# Interface substitutions in an antibody Fv against a ParB C-terminal domain-containing protein

## Sequences and site

The target was a centromere-binding protein ParB C-terminal domain-containing protein, possibly a single domain of it.

Target sequence: MSNHISRRDDVNPRDGEREHGDVTFADPTNKKYPIDSEEHVRAAWSYINKQANADKYDADEVETIKGRIKRAANKYDIEISDDH

Starting Fv: VH: QVQLVQSGAEVKKPGASVKVSCKASGYTFTKGSINWVRQAPGQGLEWMGEILLQSGKTYYDEKFQGRVTMTRDTSISTAYMELSRLRSDDTAVYYCARHVGIDGIPKLYWGQGTTVTVSS VL: DIQMTQSPSFLSASVGDRVTITCRASQSVSIFLAWYQQKPEKAPKRLIYKASNLDSGVPSRFSGSGSGTEFTLTISSLQPEDFATYYCQQLDEDPSTFGQGTKLEIK

A model of the two together, with the target as the first chain:
């Protein structure tokens, strides 16, 4: 219940699988925000911090996505900041 | 530039299997997916399943589950669809279709079709 | 499985006519619907993806609209080369079902 991200009306999750493959996502419900590499973690952080993209989610969902990206950043030993 | 070339026509007896190939060229093979769609004579289009090219993960229409196997060989940029325990109502043209994003635009490319005839 | 029902199944029209084909889904498919044109003995060609996006190389006389359970394909001024069978396909859930087709005959 907590940490669940709702299905978005504007996304088909199969498109995320087609684009990125069978990888870990910060939004696994919609298959958005791949976090399977350093490059993808950096891109995901930049993307979720853009207002237009964050507006696709509730505030709780944005924090869940950001938290998952931060944990992946630690796993890959990379630095990301709230300053974009 | 992206091209899909399918194997040639097949004539089979009931109970046999058929394996249709779909060779892709003109773009990175592991990007996107290949769908298989068939069309019986005089009938509409019927989706059979999809294979994700990077992972090999497959999705099948339940009506074919247990009879259909979709695979790909990345070393030769080729996807396969095998249908077993053939019956006369499996007579159709079988198409492969590739979903792939190119420069952020979702593209769809079709093979030329493979006719499979199942007759006793 | 999501049933896709096209109407009409058969349509006869004149060059220059405005033609509308509808597709109804048995449950919501959001915007995940494509339209195809198929000529005899040829592979289908996608015209529209995600309900309303015109595929590249498709003439601007083709347009798509709708969401949820009801969708339309419109040809604003019918041309002789538009003689074909038209299909919708939902891509929201597996199996990714097609409508039964609409055969368009040009007088």
């Amino acid at each position: 219940m907590s940490n669940h991200i709702s299905r978005r009306d504007d996304v088909n999750p199969r498109d995320g699988e087609r684009e990125h493959g069978d990888v870990t996502f910060a939004d696994p419900t919609n298959k958005k925000y791949p976090i399977d590499s350093e490059e993808h973690v950096r891109a995901a952080w930049s993307y979720i911090n853009k207002q237009a993209n964050a507006d696709k989610y509730d505030a709780d969902e944005v924090e869940t996505i950001k938290g998952r990206i931060k944990r992946a950043a630690n796993k890959y030993d990379i630095e990301i900041s709230d300053d974009h | 530039q992206v091209q899909l070339v399918q194997s040639g026509a097949e004539v089979k007896k009931p109970g046999a299997s058929v394996k249709v190939s779909c060779k892709a060229s003109g773009y990175t093979f592991t990007k996107g997916s290949i769908n298989w769609v068939r069309q019986a004579p005089g009938q509409g289009l019927e989706w059979m399943g999809e294979i994700l090219l990077q992972s090999g993960k497959t999705y099948y229409d339940e009506k074919f589950q247990g009879r259909v196997t979709m695979t790909r060989d990345t070393s030769i940029s080729t996807a396969y669809m095998e249908l077993s325990r053939l019956r006369s109502d499996d007579t159709a043209v079988y198409y492969c279709a590739r979903h792939v994003g190119i420069d952020g635009i979702p593209k769809l490319y079709w093979g030329q079709g493979t006719t499979v005839t199942v007759s006793s | 499985d999501i049933q896709m029902t096209q109407s009409p199944s058969f349509l006869s029209a004149s060059v220059g006519d405005r033609v509308t084909i509808t597709c109804r889904a048995s449950q919501s498919v959001s915007i995940f619907l494509a339209w195809y044109q198929q000529k005899p003995e040829k592979a289908p060609k996608r015209l529209i993806y995600k309900a309303s996006n015109l595929d590249s190389g498709v003439p601007s006389r083709f347009s798509g609209s709708g969401s949820g359970t009801e969708f339309t394909l419109t040809i604003s001024s019918l041309q002789p080369e538009d003689f074909a069978t038209y299909y919708c396909q939902q891509l929201d859930e597996d199996p990714s079902t097609f409508g039964q087709g609409t055969k368009l005959e040009i007088k």

Antibody residues are marked HC (heavy chain) or LC (light chain), and unmarked residues belong to the target. Numbering is sequential along each chain. All structures and effects on binding were computed, and none was measured.

The site centered on a charged target helix bearing Arg14, Asp15, Glu17 and Arg18. In the starting model, the HC engaged both arginines and Glu17. The LC contacted the preceding loop, from Arg7 to Asn12, and formed salt bridges with Arg14 and Asp15.

## The HC at Arg14, Glu17 and Arg18

Trial 1 combined HC Glu50Asp and HC Leu52Glu in CDR-H2. HC Glu50 had formed salt bridges with Arg14 and Arg18, while HC Leu52 lay against Glu17. The variant was predicted to bind far worse than the starting design and was not kept. It could not be placed reliably on the target. A new carboxylate beside Glu17 may have been repelled, but the effects of the two substitutions were not separated.

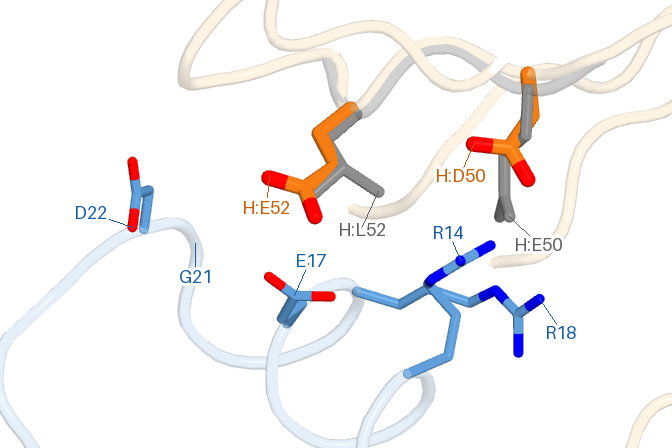
HC Glu50Asp and HC Leu52Glu are overlaid on the earlier pose, with old side chains gray, new ones orange, and target residues, including Arg14, Glu17 and Arg18, blue. Each close-up shows one of several predicted models, with close polar atoms joined by dashes; a bond that most other predictions lack is treated as absent in the text.

Trial 2 made HC His99Tyr in CDR-H3, where the histidine rested against Arg18. Predicted binding was about the same, and the starting design was retained. The tyrosine also lay against Arg18, although LC Lys50 lost its salt bridge with Asp15. Either flat ring apparently gave the arginine a suitable surface.

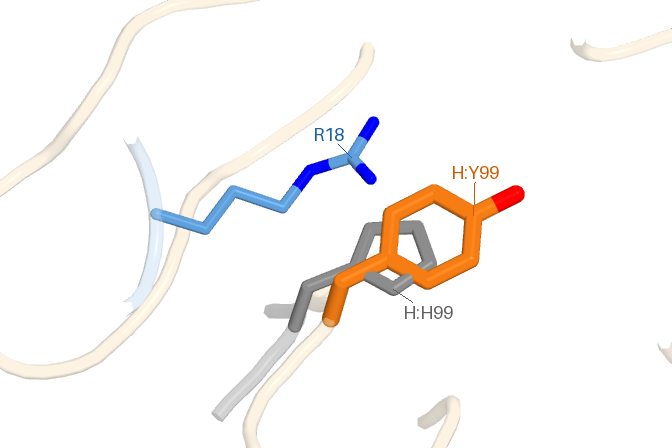
HC His99Tyr is shown with target Arg18.

In trial 3, HC Glu50Thr removed the carboxylate that paired with Arg14 and Arg18. The substitution was computed to be roughly neutral and was not carried forward. The threonine only grazed Arg14, and the Fv shifted. HC Lys31 gained a salt bridge with Asp36, the backbone hydrogen bond of HC Gly32 moved from Arg18 to His20, and HC Ser33 bonded to the Arg18 backbone. The links from HC Lys57 to Glu17 and from LC Ser30 to Asp9 were lost. The new contacts may have offset the losses.

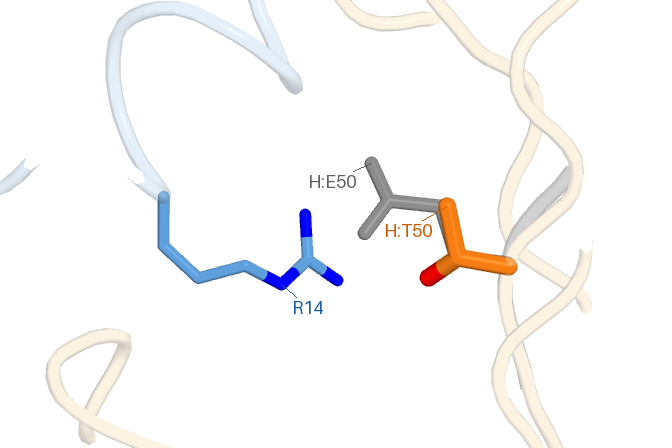
HC Glu50Thr is shown beside target Arg14, with the earlier Fv overlaid on the new pose.

Trial 4 paired HC Ser33Gln, at a CDR-H1 residue touching Arg18, with HC Glu50Asp, which shortened the acidic partner of both arginines. Together they were predicted to impair binding, so neither was kept. No dependable model of the complex emerged. A longer side chain beside a shorter one may have disturbed the fit around Arg18.

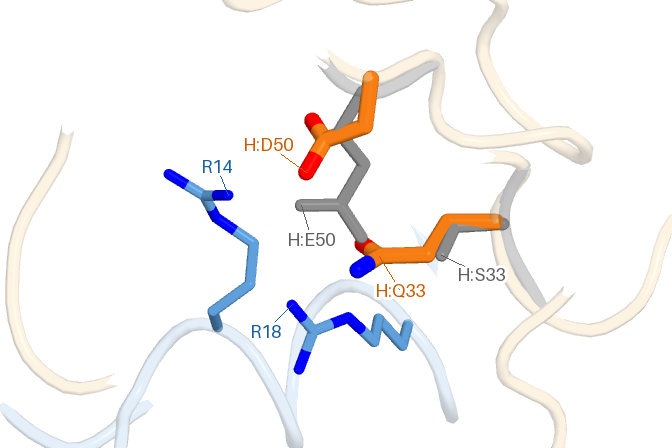
HC Ser33Gln and HC Glu50Asp are overlaid on the earlier pose near target Arg14 and Arg18.

Trial 5 tested HC Tyr59Arg in CDR-H2. The tyrosine had packed against Arg14 and hydrogen-bonded to Glu17. By the model, the variant was about as likely to bind as the starting design, which remained the best design so far. The new arginine formed a salt bridge with Glu17 but brought its positive charge against Arg14. In a shifted pose, HC Ser33 gained hydrogen bonds to the Arg18 backbone and HC Lys31 reached His40, while the salt bridges from HC Glu50 to Arg18 and from HC Lys57 to Glu17 broke. These changes probably balanced out.

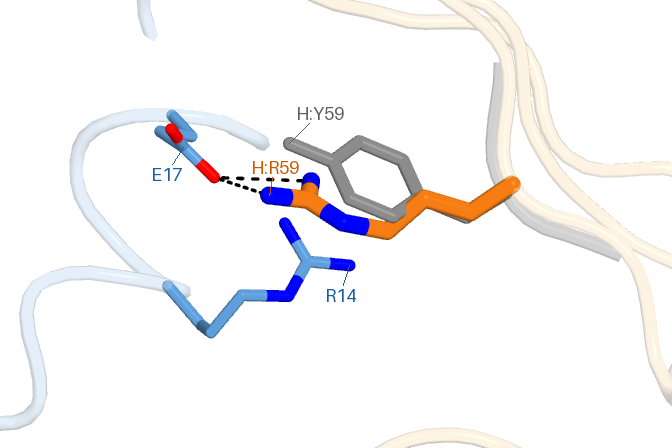
HC Tyr59Arg is shown with target Arg14 and Glu17, with the earlier Fv overlaid on the new pose.

## CDR-H3 and CDR-L1

Trial 6 introduced HC Gly101Pro at a CDR-H3 position with no consistent target contact. The substitution was predicted to improve binding and was carried forward. The proline ring packed against Glu19, while HC Ser33 ceased to pack against Arg18. Proline restricts the backbone far more than glycine does, so it may have steadied the loop as well as adding contact surface.

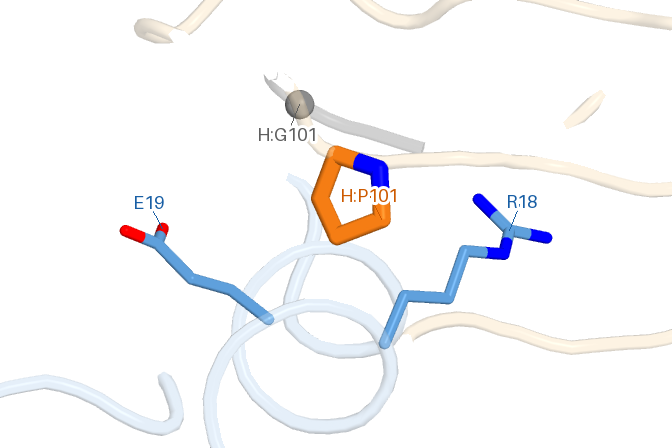
HC Gly101Pro is shown with target Arg18 and Glu19.

Trial 7 made LC Ser30Asn in CDR-L1, where the serine hydrogen-bonded to the Asp9 backbone. Computed binding hardly changed, and the serine was retained. Asparagine bonded to the same backbone, suggesting that either small polar side chain could serve.

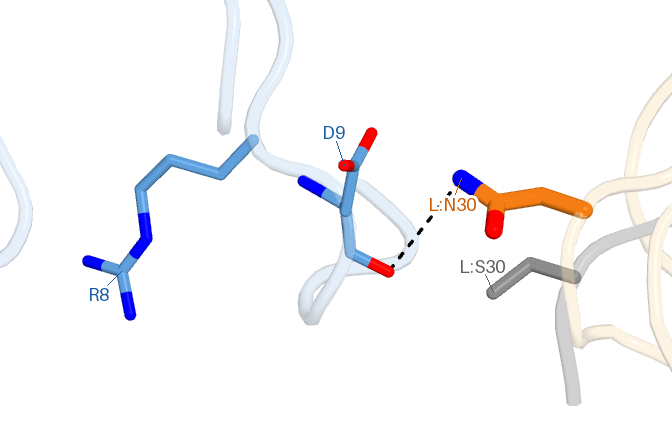
LC Ser30Asn is shown with target Arg8 and Asp9.

## CDR-H2 and CDR-H3 along the helix

Trial 8 combined HC Leu52Ile and HC His99Tyr, replacing residues that touched Glu17 and Arg18, respectively. This variant was predicted to bind far better and became the best design so far. HC Ile52 contacted both Glu17 and Arg18, HC Tyr99 lay against Arg18, and HC Tyr59 gained packing against Glu17. HC His99Tyr alone had been neutral, which suggested a role for the differently branched isoleucine. That earlier trial lacked HC Pro101, however, and the substitutions may have acted together.

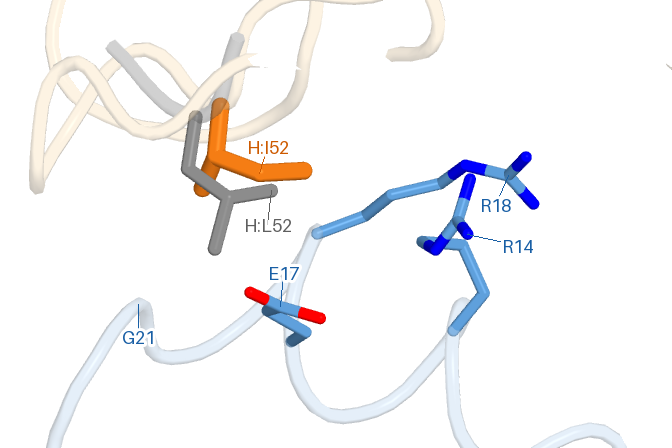
HC Leu52Ile is shown with target Arg14, Glu17, Arg18 and Gly21.

In trial 9, HC Glu50Val replaced the salt-bridging partner of Arg14 and Arg18, and HC Ile52Tyr enlarged the residue against Glu17 and Arg18. The pair was computed to be strongly unfavorable and was discarded. The position of the Fv was uncertain. Crowding by the aromatic ring and a nonpolar valine beside two charges were both plausible causes, although trial 3 had shown that losing the carboxylate could be tolerated.

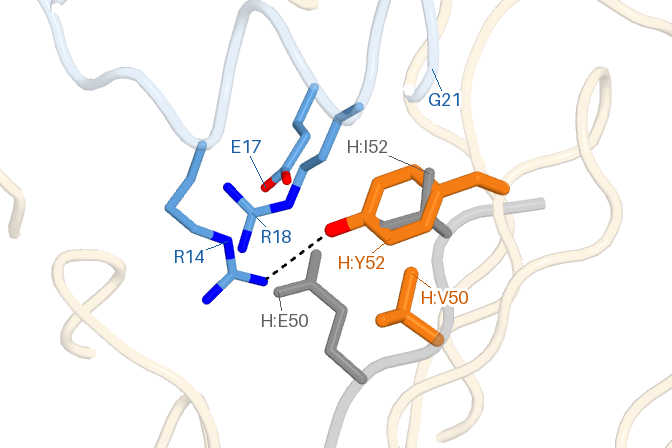
HC Glu50Val and HC Ile52Tyr are shown with target Arg14, Glu17, Arg18 and Gly21.

Trial 10 made HC Pro106Leu in CDR-H3, where the proline had only marginal contact with Asp15. By the model, the variant was more likely to bind, and it became the best design so far. Leucine packed against both Asp15 and Arg18. Its greater reach probably filled space along the helix, where even charged side chains offer carbon atoms for nonpolar contact.

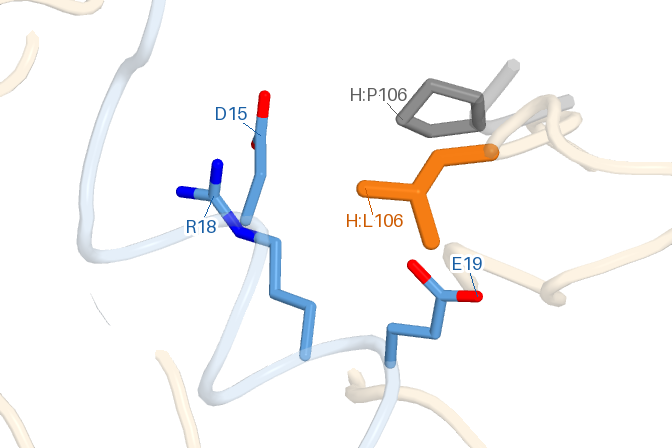
HC Pro106Leu is shown with target Asp15, Arg18 and Glu19.

Trial 11 tested HC Pro101His, replacing the ring that rested on Glu19. Binding was predicted to be far worse, and the proline stayed. Histidine still touched Glu19, and HC Glu50 gained packing against Arg14, so the contacts did not explain the decline. Loss of proline's backbone constraint was one possible cause.

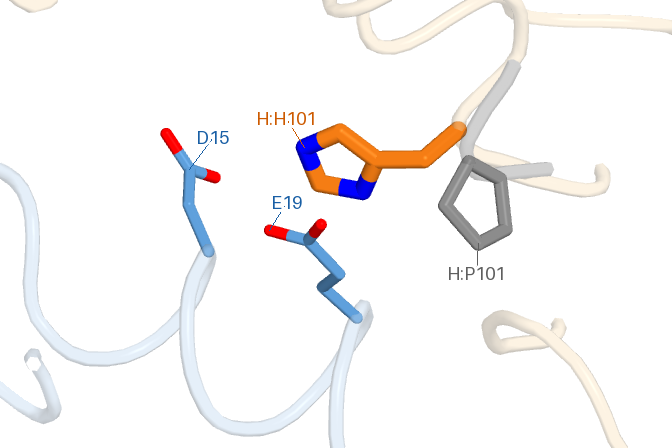
HC Pro101His is shown with target Asp15 and Glu19.

Trial 12 joined HC Glu50Asp, at the arginine pair, with HC Pro101Trp, at the Glu19 contact. The combination was predicted to impair binding severely and was not kept. Aspartate preserved both salt bridges, while tryptophan lay against His20 and His40 in a shifted pose. HC Gly32 lost its hydrogen bond to Arg18, and packing was lost between HC Ile52 and Arg18 and between HC Gln54 and Gly21. The bulky indole may have displaced the Fv, though neither substitution was tested alone.

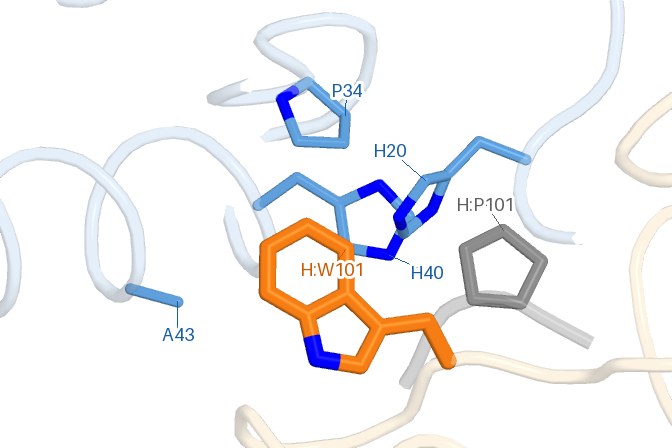
HC Pro101Trp is shown with target His20, Pro34, His40 and Ala43, with the earlier Fv overlaid on the new pose.

## HC loops around Arg14 to Arg18

Trial 13 combined HC Gly32Ile and HC Ser33Arg in CDR-H1. The glycine had shared a backbone hydrogen bond with Arg18, which the serine only brushed. By the model, the variant was far less likely to bind, and it was set aside. No reliable binding arrangement was found. A branched side chain may have distorted the loop, or the added arginine may have repelled Arg18.

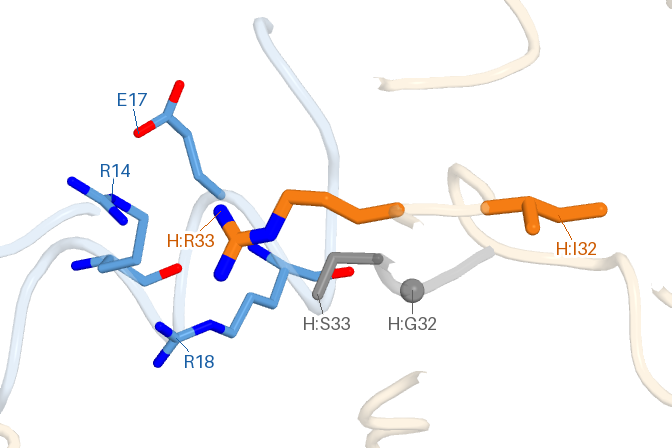
HC Gly32Ile and HC Ser33Arg are overlaid on the earlier pose near target Arg14, Glu17 and Arg18.

In trial 14, HC Tyr59Asp removed a side chain that packed against Arg14 and Glu17 and hydrogen-bonded to the latter. It was computed to be strongly unfavorable, so the tyrosine was retained. Aspartate scarcely reached Arg14, and the contacts of LC Ser30 with Asp9 and of LC Phe32 with Asp10 were lost. Since arginine had been tolerated here, the position appeared to favor a long side chain able to lie against Arg14 and donate a hydrogen bond to Glu17.

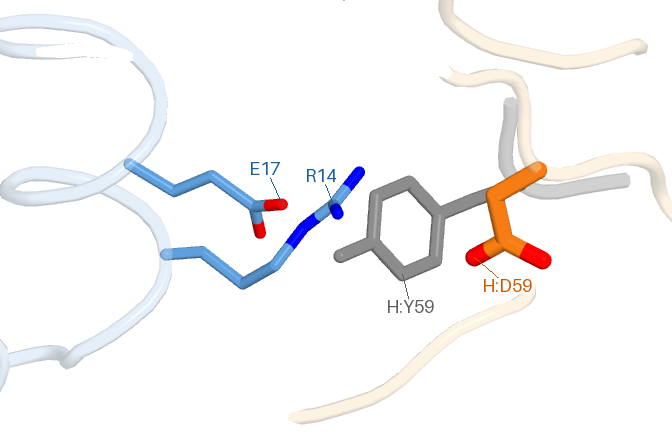
HC Tyr59Asp is shown with target Arg14 and Glu17.

Trial 15 made HC Leu106Asn, exchanging the nonpolar contact with Asp15 and Arg18 for an amide of similar size. The variant was predicted to bind worse, and the leucine stayed. Asparagine hydrogen-bonded to Asp15 but no longer packed against either residue, while HC Glu50 gained packing against Arg14. The new bond probably did not repay the lost packing and the cost of stripping water from the amide.

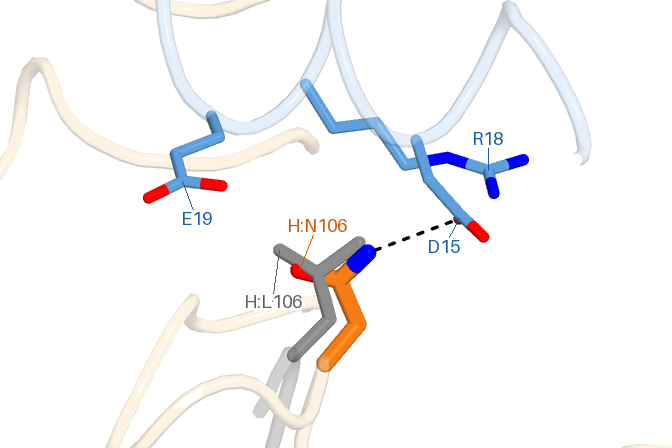
HC Leu106Asn is shown with target Asp15, Arg18 and Glu19.

Trial 16 paired HC Gly32Glu, at the backbone link to Arg18, with HC Tyr59Gln, at the ring spanning Arg14 and Glu17. These substitutions were predicted to impair binding greatly and were dropped. The modelled complex was too uncertain to assign contacts. Loss of either glycine's compactness or tyrosine's broad surface could have been responsible.

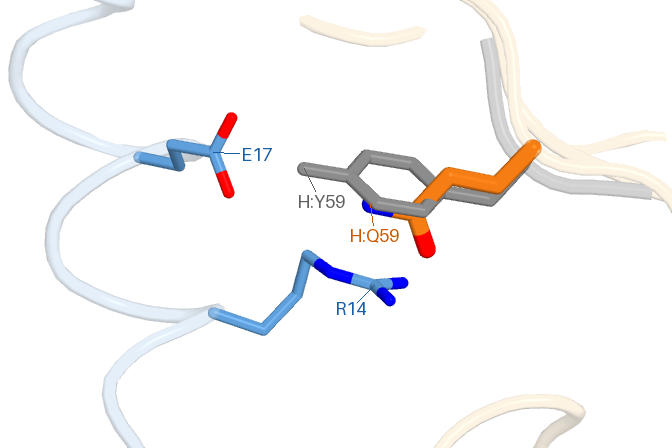
HC Tyr59Gln is overlaid on the earlier pose near target Arg14 and Glu17.

Trial 17 combined HC Tyr59Glu and HC Leu106Arg. The tyrosine had contacted Arg14 and Glu17, and the leucine Asp15 and Arg18. The pair was computed to be highly unfavorable and was not kept. The Fv could not be positioned with confidence. Each substitution may have brought like charges together, the glutamate near Glu17 and the arginine near Arg18.

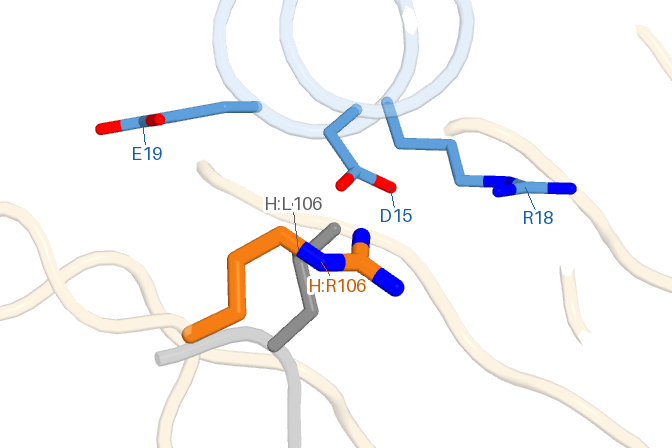
HC Leu106Arg is shown with target Asp15, Arg18 and Glu19.

## The whole interface

The best design overall came from trial 10. It carried HC Leu52Ile, HC His99Tyr, HC Gly101Pro and HC Pro106Leu, and was predicted to bind far better than the starting design, with a confidently modelled interface.

Final Fv: VH: QVQLVQSGAEVKKPGASVKVSCKASGYTFTKGSINWVRQAPGQGLEWMGEIILQSGKTYYDEKFQGRVTMTRDTSISTAYMELSRLRSDDTAVYYCARYVPIDGILKLYWGQGTTVTVSS VL: DIQMTQSPSFLSASVGDRVTITCRASQSVSIFLAWYQQKPEKAPKRLIYKASNLDSGVPSRFSGSGSGTEFTLTISSLQPEDFATYYCQQLDEDPSTFGQGTKLEIK

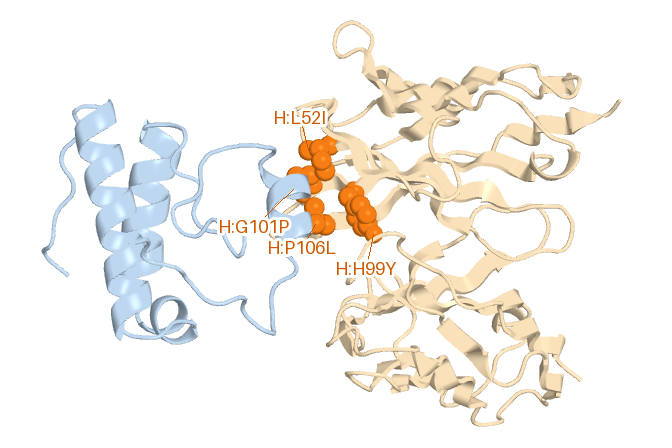
The final complex is shown with the target pale blue, the Fv pale orange, and side chains that differ from the start as orange spheres.

The predictions favored close packing against the charged helix. HC Ile52, HC Tyr99 and HC Leu106 surrounded Arg18 with branched or aromatic side chains, compact HC Pro101 met Glu19, and HC Tyr59 supplied both a surface for Arg14 and a hydrogen bond for Glu17. Complementary charges accompanied this packing: HC Glu50 with Arg14 and Arg18, HC Lys57 with Glu17, LC Asp92 with Arg7, and LC Asp94 with Arg14. Aromatic LC Phe32 and a small polar residue at LC 30 held the preceding loop. Of the residues in these salt bridges, only HC Glu50 was varied, and threonine was tolerated there with a shifted pose.

The predictions disfavored glycine or histidine at HC 101, a short acid at HC 59, and a polar amide at HC 106. Paired substitutions also argued, less directly, against enlarging HC Gly32 or HC Ser33 and against an acid or a bulky ring at HC 52.